Student: How does a small protein grip a site where hydrophobic side chains sit among acidic ones, which are costly to bury? The target is an anti-sigma regulatory factor (Ser/Thr protein kinase) from Paracoccus, and the design is a 68-residue minibinder.

Target: MSLQQDMRPDLAEVDRIVPAMLATLSDALSEDRLSTVEICLAEALTNAVNHARASQTQSAIHITAQILADSVRIEIIDAGRQSPSDLYTDVTDLGDIDPMDENGRGIPLISQLADEVQFTPAEGRNRLCLSFNRGNGA

Starting binder: SPNKPDPKAGLAVLAYFIAAGNPKYAGKMLKITEKSLRESPGEFTDEQRAELARLRAETERLQREAAQ

Tutor: We can compare each variant with the parent sequence, meaning the best design so far. Every structure and outcome here comes from computation, not from an assay.

Student: The starting binder has no reliable pose, so its contacts are unknown. How do Ala19Ile in helix 1 and Lys24Gln in helix 2 affect complex formation?

Tutor: It is predicted to be disfavoured, so the parent sequence stays. The variant also lacks a clear pose, leaving no contacts to explain why.

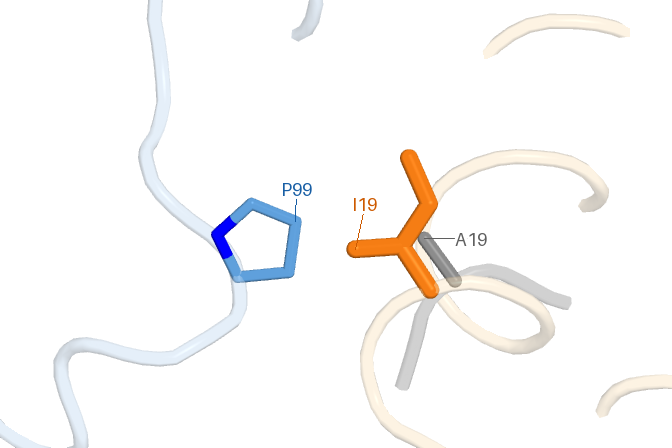
Ala19Ile near target Pro99, with the old side chain gray, the new one orange and target residues blue. Throughout, dashed lines are the polar contacts of just the one model drawn; the discussion ignores those that don't recur across predictions.

Student: What happens to binding with Ala9Leu in helix 1 and Lys31Gly in helix 2?

Tutor: It is predicted to be roughly unchanged. Placement remains uncertain, and neither substitution is kept.

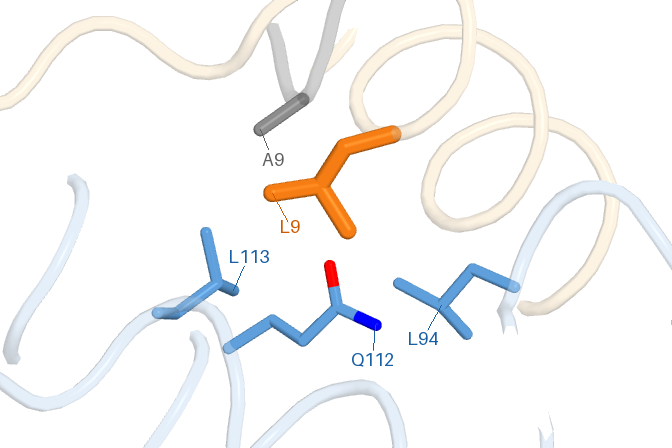
Ala9Leu with target Leu94, Gln112 and Leu113.

Student: Is Tyr25Asn, in helix 2, going to bind worse?

Tutor: Yes, worse in the prediction, and it is dropped. Losing the ring may matter, but there is no dependable pose to check.

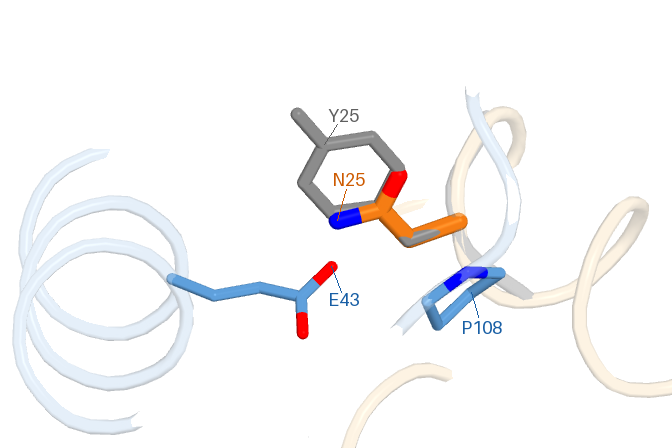
Tyr25Asn with target Glu43 and Pro108.

Student: Give a verdict on Ala9Thr with Tyr25Phe: tighter, looser or the same?

Tutor: Tighter, as modelled, and this becomes the parent sequence. A clear pose emerges: binder Thr9 hydrogen-bonds to target Gln112, and binder Phe25 rests against target Glu38, Ile39 and Ala42. A ring without a hydroxyl may suit that largely nonpolar patch, but either substitution could be responsible.

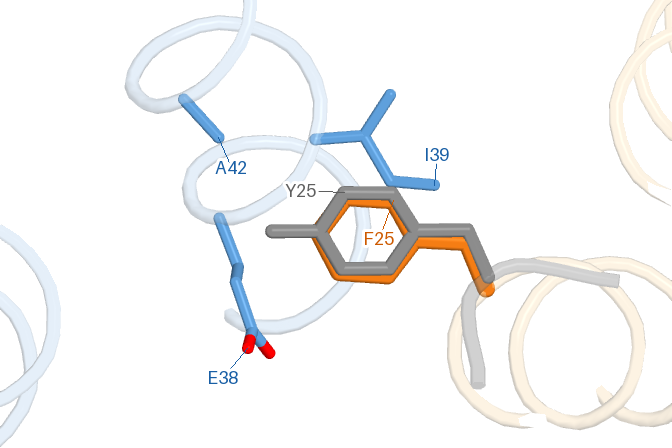
Tyr25Phe with target Glu38, Ile39 and Ala42.

Student: Binder Lys28, in helix 2, touches target Ser35 and forms a salt bridge with target Glu38. What does Lys28Arg do to complex formation?

Tutor: It is predicted to be disfavoured, so lysine stays. The pose becomes uncertain although the charge is conserved, suggesting that arginine's broader tip fits less well.

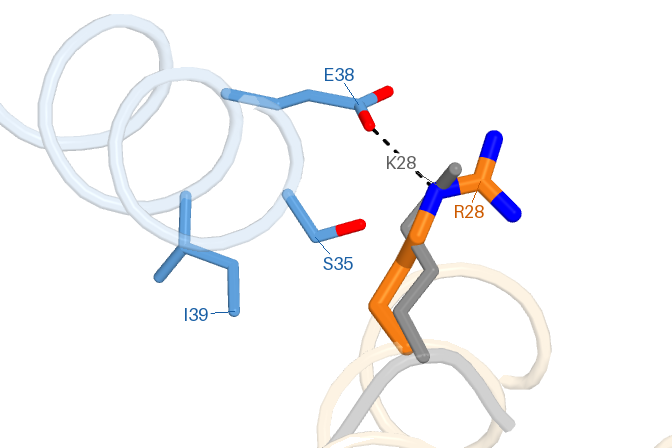
Lys28Arg with target Ser35, Glu38 and Ile39.

Student: Binder Tyr16, in helix 1, lies against target Ile97, Pro99, Arg105 and Leu109, hydrogen-bonding to the arginine. What happens with Tyr16Glu?

Tutor: Predicted binding improves, and the substitution is kept. Glutamate contacts only target Arg105, and the binder shifts. Binder Asn3 and Asp6 gain hydrogen bonds to target Asp115 and Gln112 respectively, while some packing against target Ile39, Pro99 and Leu113 is lost. Removing the bulky ring may let the binder settle better.

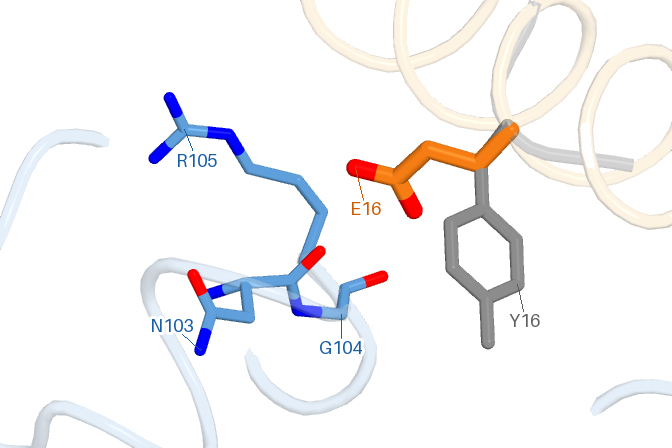
Tyr16Glu with target Asn103, Gly104 and Arg105.

Student: Binder Pro2, in the opening loop, has no consistent partner. Will Pro2Ala bind worse?

Tutor: No, it is expected to bind about equally, and proline stays. Alanine only grazes target Gln112, so this position probably contributes little.

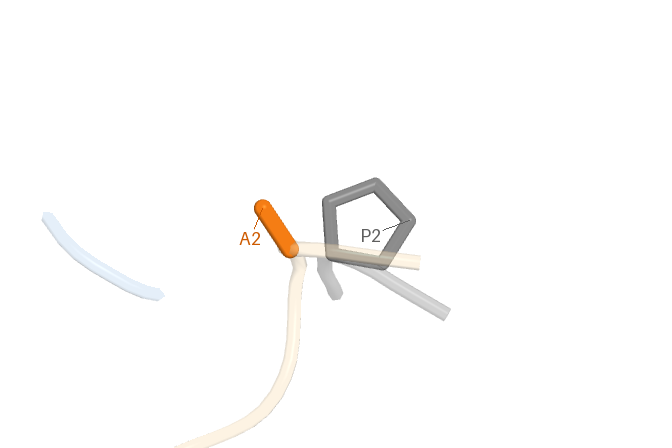
Pro2Ala, with no target residue close enough to draw.

Student: In that loop, binder Asp6 hydrogen-bonds to target Gln112 through both backbone and side chain. Your verdict on Asp6Pro?

Tutor: Far looser in the prediction, so it is discarded. No reliable pose remains. Proline has neither a backbone NH nor a carboxylate, and it restricts the loop, which plausibly undoes this anchor.

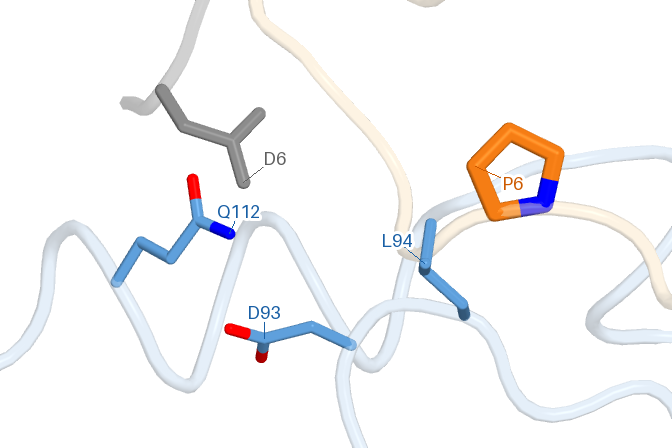
Asp6Pro with target Asp93, Leu94 and Gln112.

Student: Binder Ala12, in helix 1, brushes target Arg105, and binder Lys35, in helix 2, brushes target Ala138. Predict complex formation for Ala12Asn with Lys35Asp.

Tutor: It is predicted to be disfavoured, and neither is kept. Neither new residue holds a steady contact. Asparagine may be too large here, but this trial cannot separate the two.

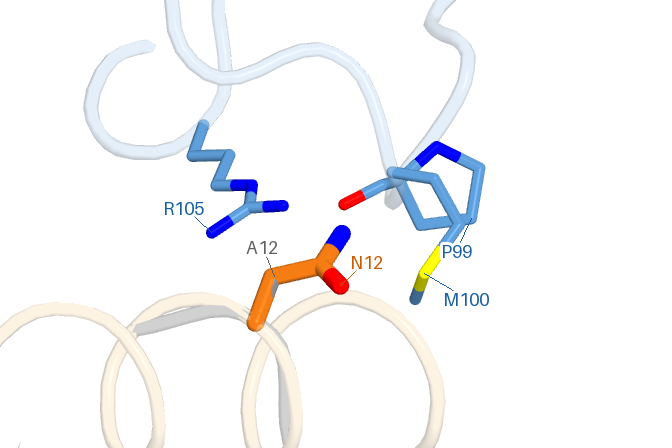
Ala12Asn with target Pro99, Met100 and Arg105.

Student: Binder Asn3, in the loop, hydrogen-bonds to target Asp115 and the backbone of target Leu113. What if we go with Asn3Met?

Tutor: Computed binding gets weaker, so asparagine stays. Methionine leans on target Arg33 and Leu113, which apparently does not repay the lost hydrogen bonds.

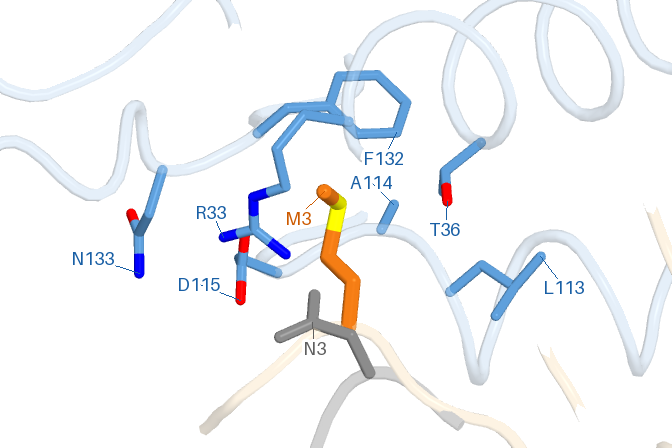
Asn3Met with target Arg33, Thr36, Leu113 and Asp115.

Student: Binder Ala12 grazes target Arg105, which binder Glu16 also contacts. In helix 2, binder Phe25 meets target Glu38 and Ala42, and binder Met29 meets target Leu109. Does combining Ala12Gly, Glu16Met, Phe25His and Met29Ile make binding worse?

Tutor: Yes, far worse by prediction, and all are dropped. The binder can no longer be placed reliably. Glycine may loosen the helix, histidine is more polar than phenylalanine, and isoleucine has less reach than methionine, but no single cause is isolated.

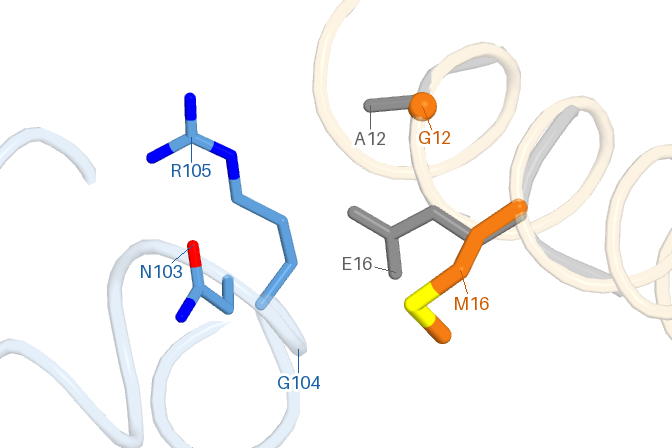
Glu16Met and Ala12Gly with target Asn103, Gly104 and Arg105.

Student: Binder Lys4, in the loop, skims target Gln112 and Leu113, and binder Val13, in helix 1, sits against target Leu109. In helix 2, binder Lys35 skims target Ala138, while binder Glu39 has no regular partner. Tighter, looser or the same for Lys4Asn, Val13Ser, Lys35Asp and Glu39Leu together?

Tutor: Far tighter, as modelled, and all four enter the parent sequence. Binder Ser13 still touches target Leu109 and adds a hydrogen bond to target Glu43. Binder Asn4 just reaches target Leu113, while binder Asp35 and Leu39 make no lasting contact.

As the pose shifts, binder Pro5 meets target Leu109, binder Phe17 meets target Ala42, and binder Asn22 hydrogen-bonds to target Asp15. Binder Asn3 loses its bond to target Asp115, and binder Lys31 its salt bridge to target Asp32. Giving an interface carboxylate a hydroxyl partner is a plausible benefit, though the credit belongs to the set.

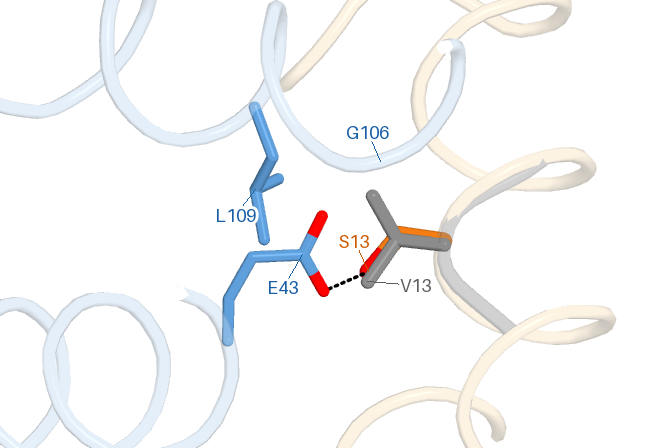
Val13Ser with target Glu43, Gly106 and Leu109.

Student: Binder Ala20, in helix 1, lightly touches target Leu11 and Thr46. How does Ala20Met affect complex formation?

Tutor: It is predicted to be strongly disfavoured, so alanine stays. Methionine only brushes target Thr46, and the binder moves: its Lys28 gains contact with target Ile39, but its Ser13 loses the bond to target Glu43. The longer side chain probably lacks room.

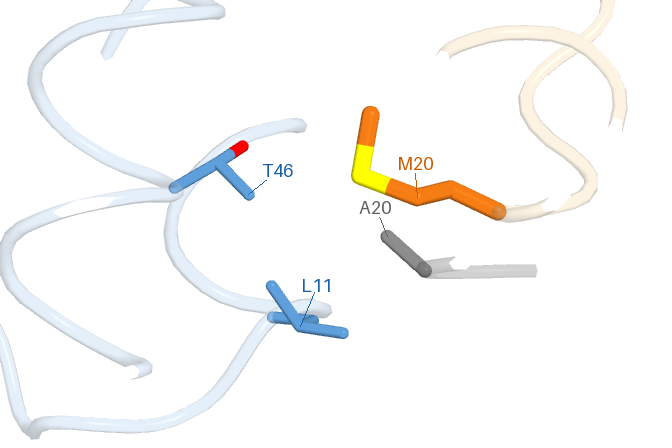
Ala20Met with target Leu11 and Thr46.

Student: Binder Met29 now lies against target Ile39 and Leu109. What happens with Met29Glu?

Tutor: Predicted binding gets much weaker, and methionine is retained. The pose becomes uncertain, likely because a carboxylate between hydrophobic side chains gives up water without gaining a partner.

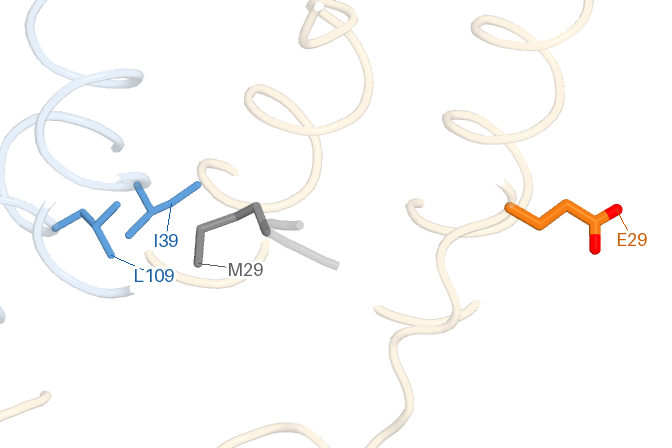
Met29Glu with target Ile39 and Leu109.

Student: Binder Glu16 now sits near target Glu43. Is Glu16Leu going to bind worse?

Tutor: No, it is predicted to bind better, and it joins the parent sequence. Leucine nestles against target Glu43 and Thr46, probably replacing charge repulsion with useful packing. Glutamate can outrank tyrosine in one setting without being ideal in the next.

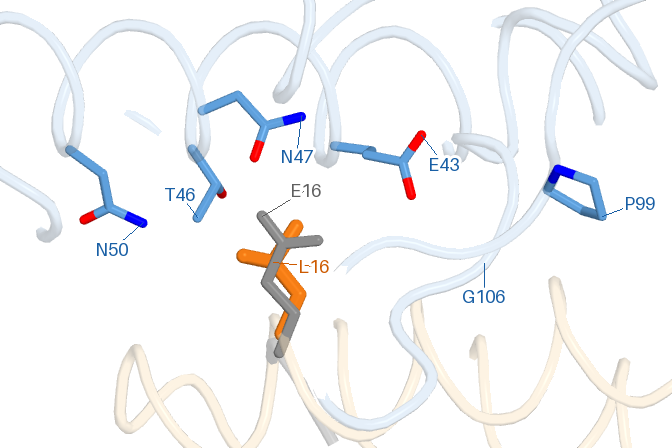
Glu16Leu with target Glu43, Thr46, Asn47 and Asn50.

Student: Binder Lys8, in helix 1, contacts target Pro99 and Met100. Binder Asn22, between the helices, hydrogen-bonds to target Asp15. Your verdict on Lys8Glu with Asn22Lys?

Tutor: Looser, as computed, so neither is kept. Binder Lys22 forms a salt bridge with target Asp15 and a hydrogen bond to the backbone of target Leu11, but binder Glu8 has no stable contact. That loss may outweigh the gains, though neither substitution is tested alone.

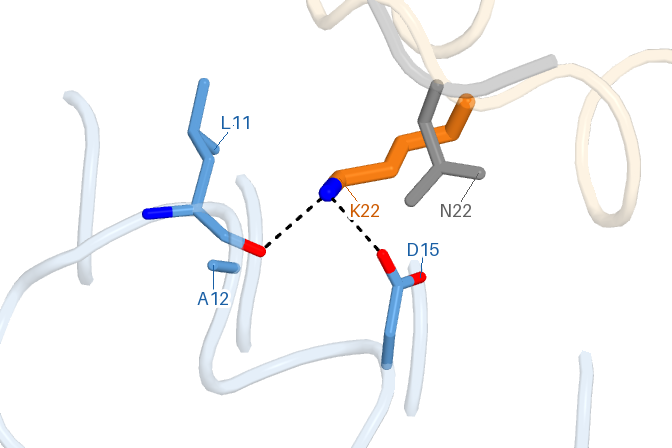
Asn22Lys with target Leu11, Ala12 and Asp15.

Student: Binder Pro2 and Ala12 graze target Leu113 and Gly106 respectively. Binder Asp6 bonds to target Gln112, and binder Leu16 meets target Glu43 and Thr46. Predict complex formation for Pro2Asn, Asp6Pro, Ala12Asn and Leu16Phe together.

Tutor: It is predicted to be strongly disfavoured, and the parent sequence stands. The binder sits differently: its Asn2 and Pro6 have no steady partners, its Asn12 skims target Leu94 and Gly95, and its Phe16 meets target Leu109. Asp6Pro is a suspect given its earlier result alone, but the others may contribute.

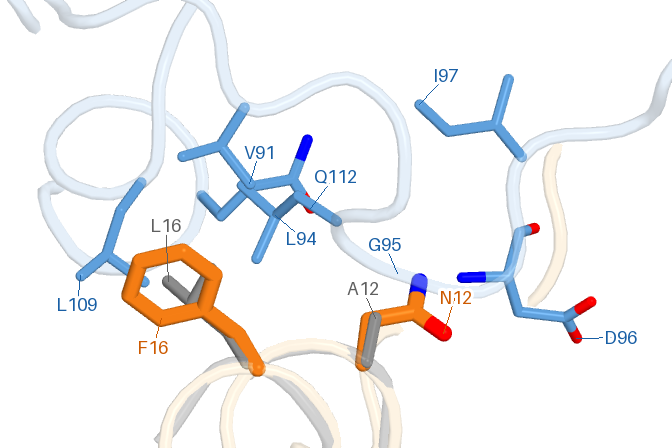
Leu16Phe and Ala12Asn with target Leu94, Gly95 and Leu109.

Student: Binder Ala12 only just touches target Gly106. What happens with Ala12Leu alone?

Tutor: Modelled binding gets much weaker, so alanine stays. Leucine finds no steady partner, and the pose shifts. Hydrogen bonds from binder Asn3 to target Thr36 and binder Ser13 to target Glu43 disappear, and binder Pro5 slides from target Leu109 to Leu113. New contacts with target Ser35 and Ile39 apparently cannot compensate. Extra bulk probably disturbs how helix 1 sits.

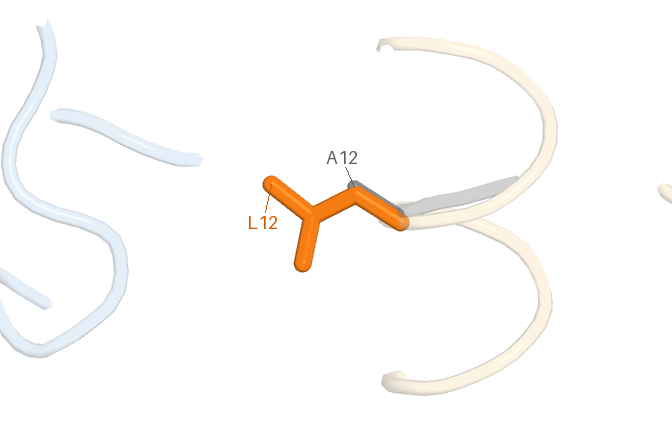
Ala12Leu, with no target residue close enough to draw.

Student: Which design ranks best overall?

Tutor: The one carrying Lys4Asn, Ala9Thr, Val13Ser, Tyr16Leu (by way of glutamate), Tyr25Phe, Lys35Asp and Glu39Leu. It has a confidently modelled interface and is predicted to bind far better than the start.

Final binder: SPNNPDPKTGLASLALFIAAGNPKFAGKMLKITEDSLRLSPGEFTDEQRAELARLRAETERLQREAAQ

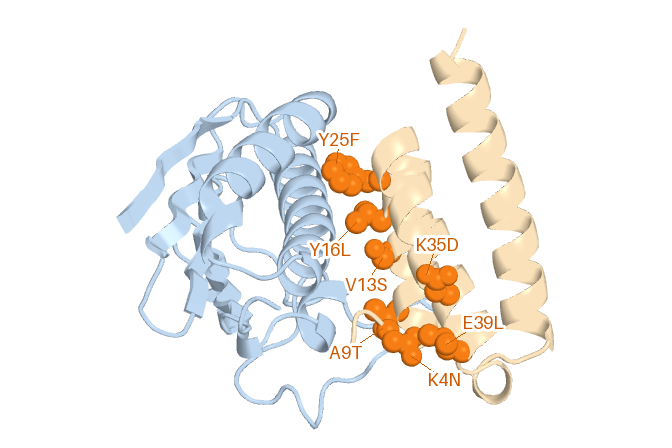
The final complex, with the target pale blue, the binder pale orange and side chains that differ from the start as orange spheres.

Student: So what does this target want from a binder?

Tutor: The predictions favour a hydrophobic centre. Binder Phe17, Met29 and Ile32 gather around target Ile39, with the methionine also reaching target Leu109. Binder Phe25 covers target Val14, Val18, Glu38 and Ala42, while binder Leu16 lies against target Glu43 and Thr46.

They also favour partners for the target's acids: binder Ser13 for target Glu43, binder Asn22 for target Asp15, and binder Lys28 for target Glu38. Near the binder's N-terminus, its Asp6 and Thr9 hydrogen-bond to target Gln112, its Asn3 bonds to target Thr36, and its Lys8 rests on target Pro99 and Met100.

On the binder, the predictions favour keeping alanine at 12 and 20. They argue against bulk at those positions, methionine at 3, proline at 6, asparagine at 25, arginine at 28, and negative charge at 29 or, in the final pose, at 16.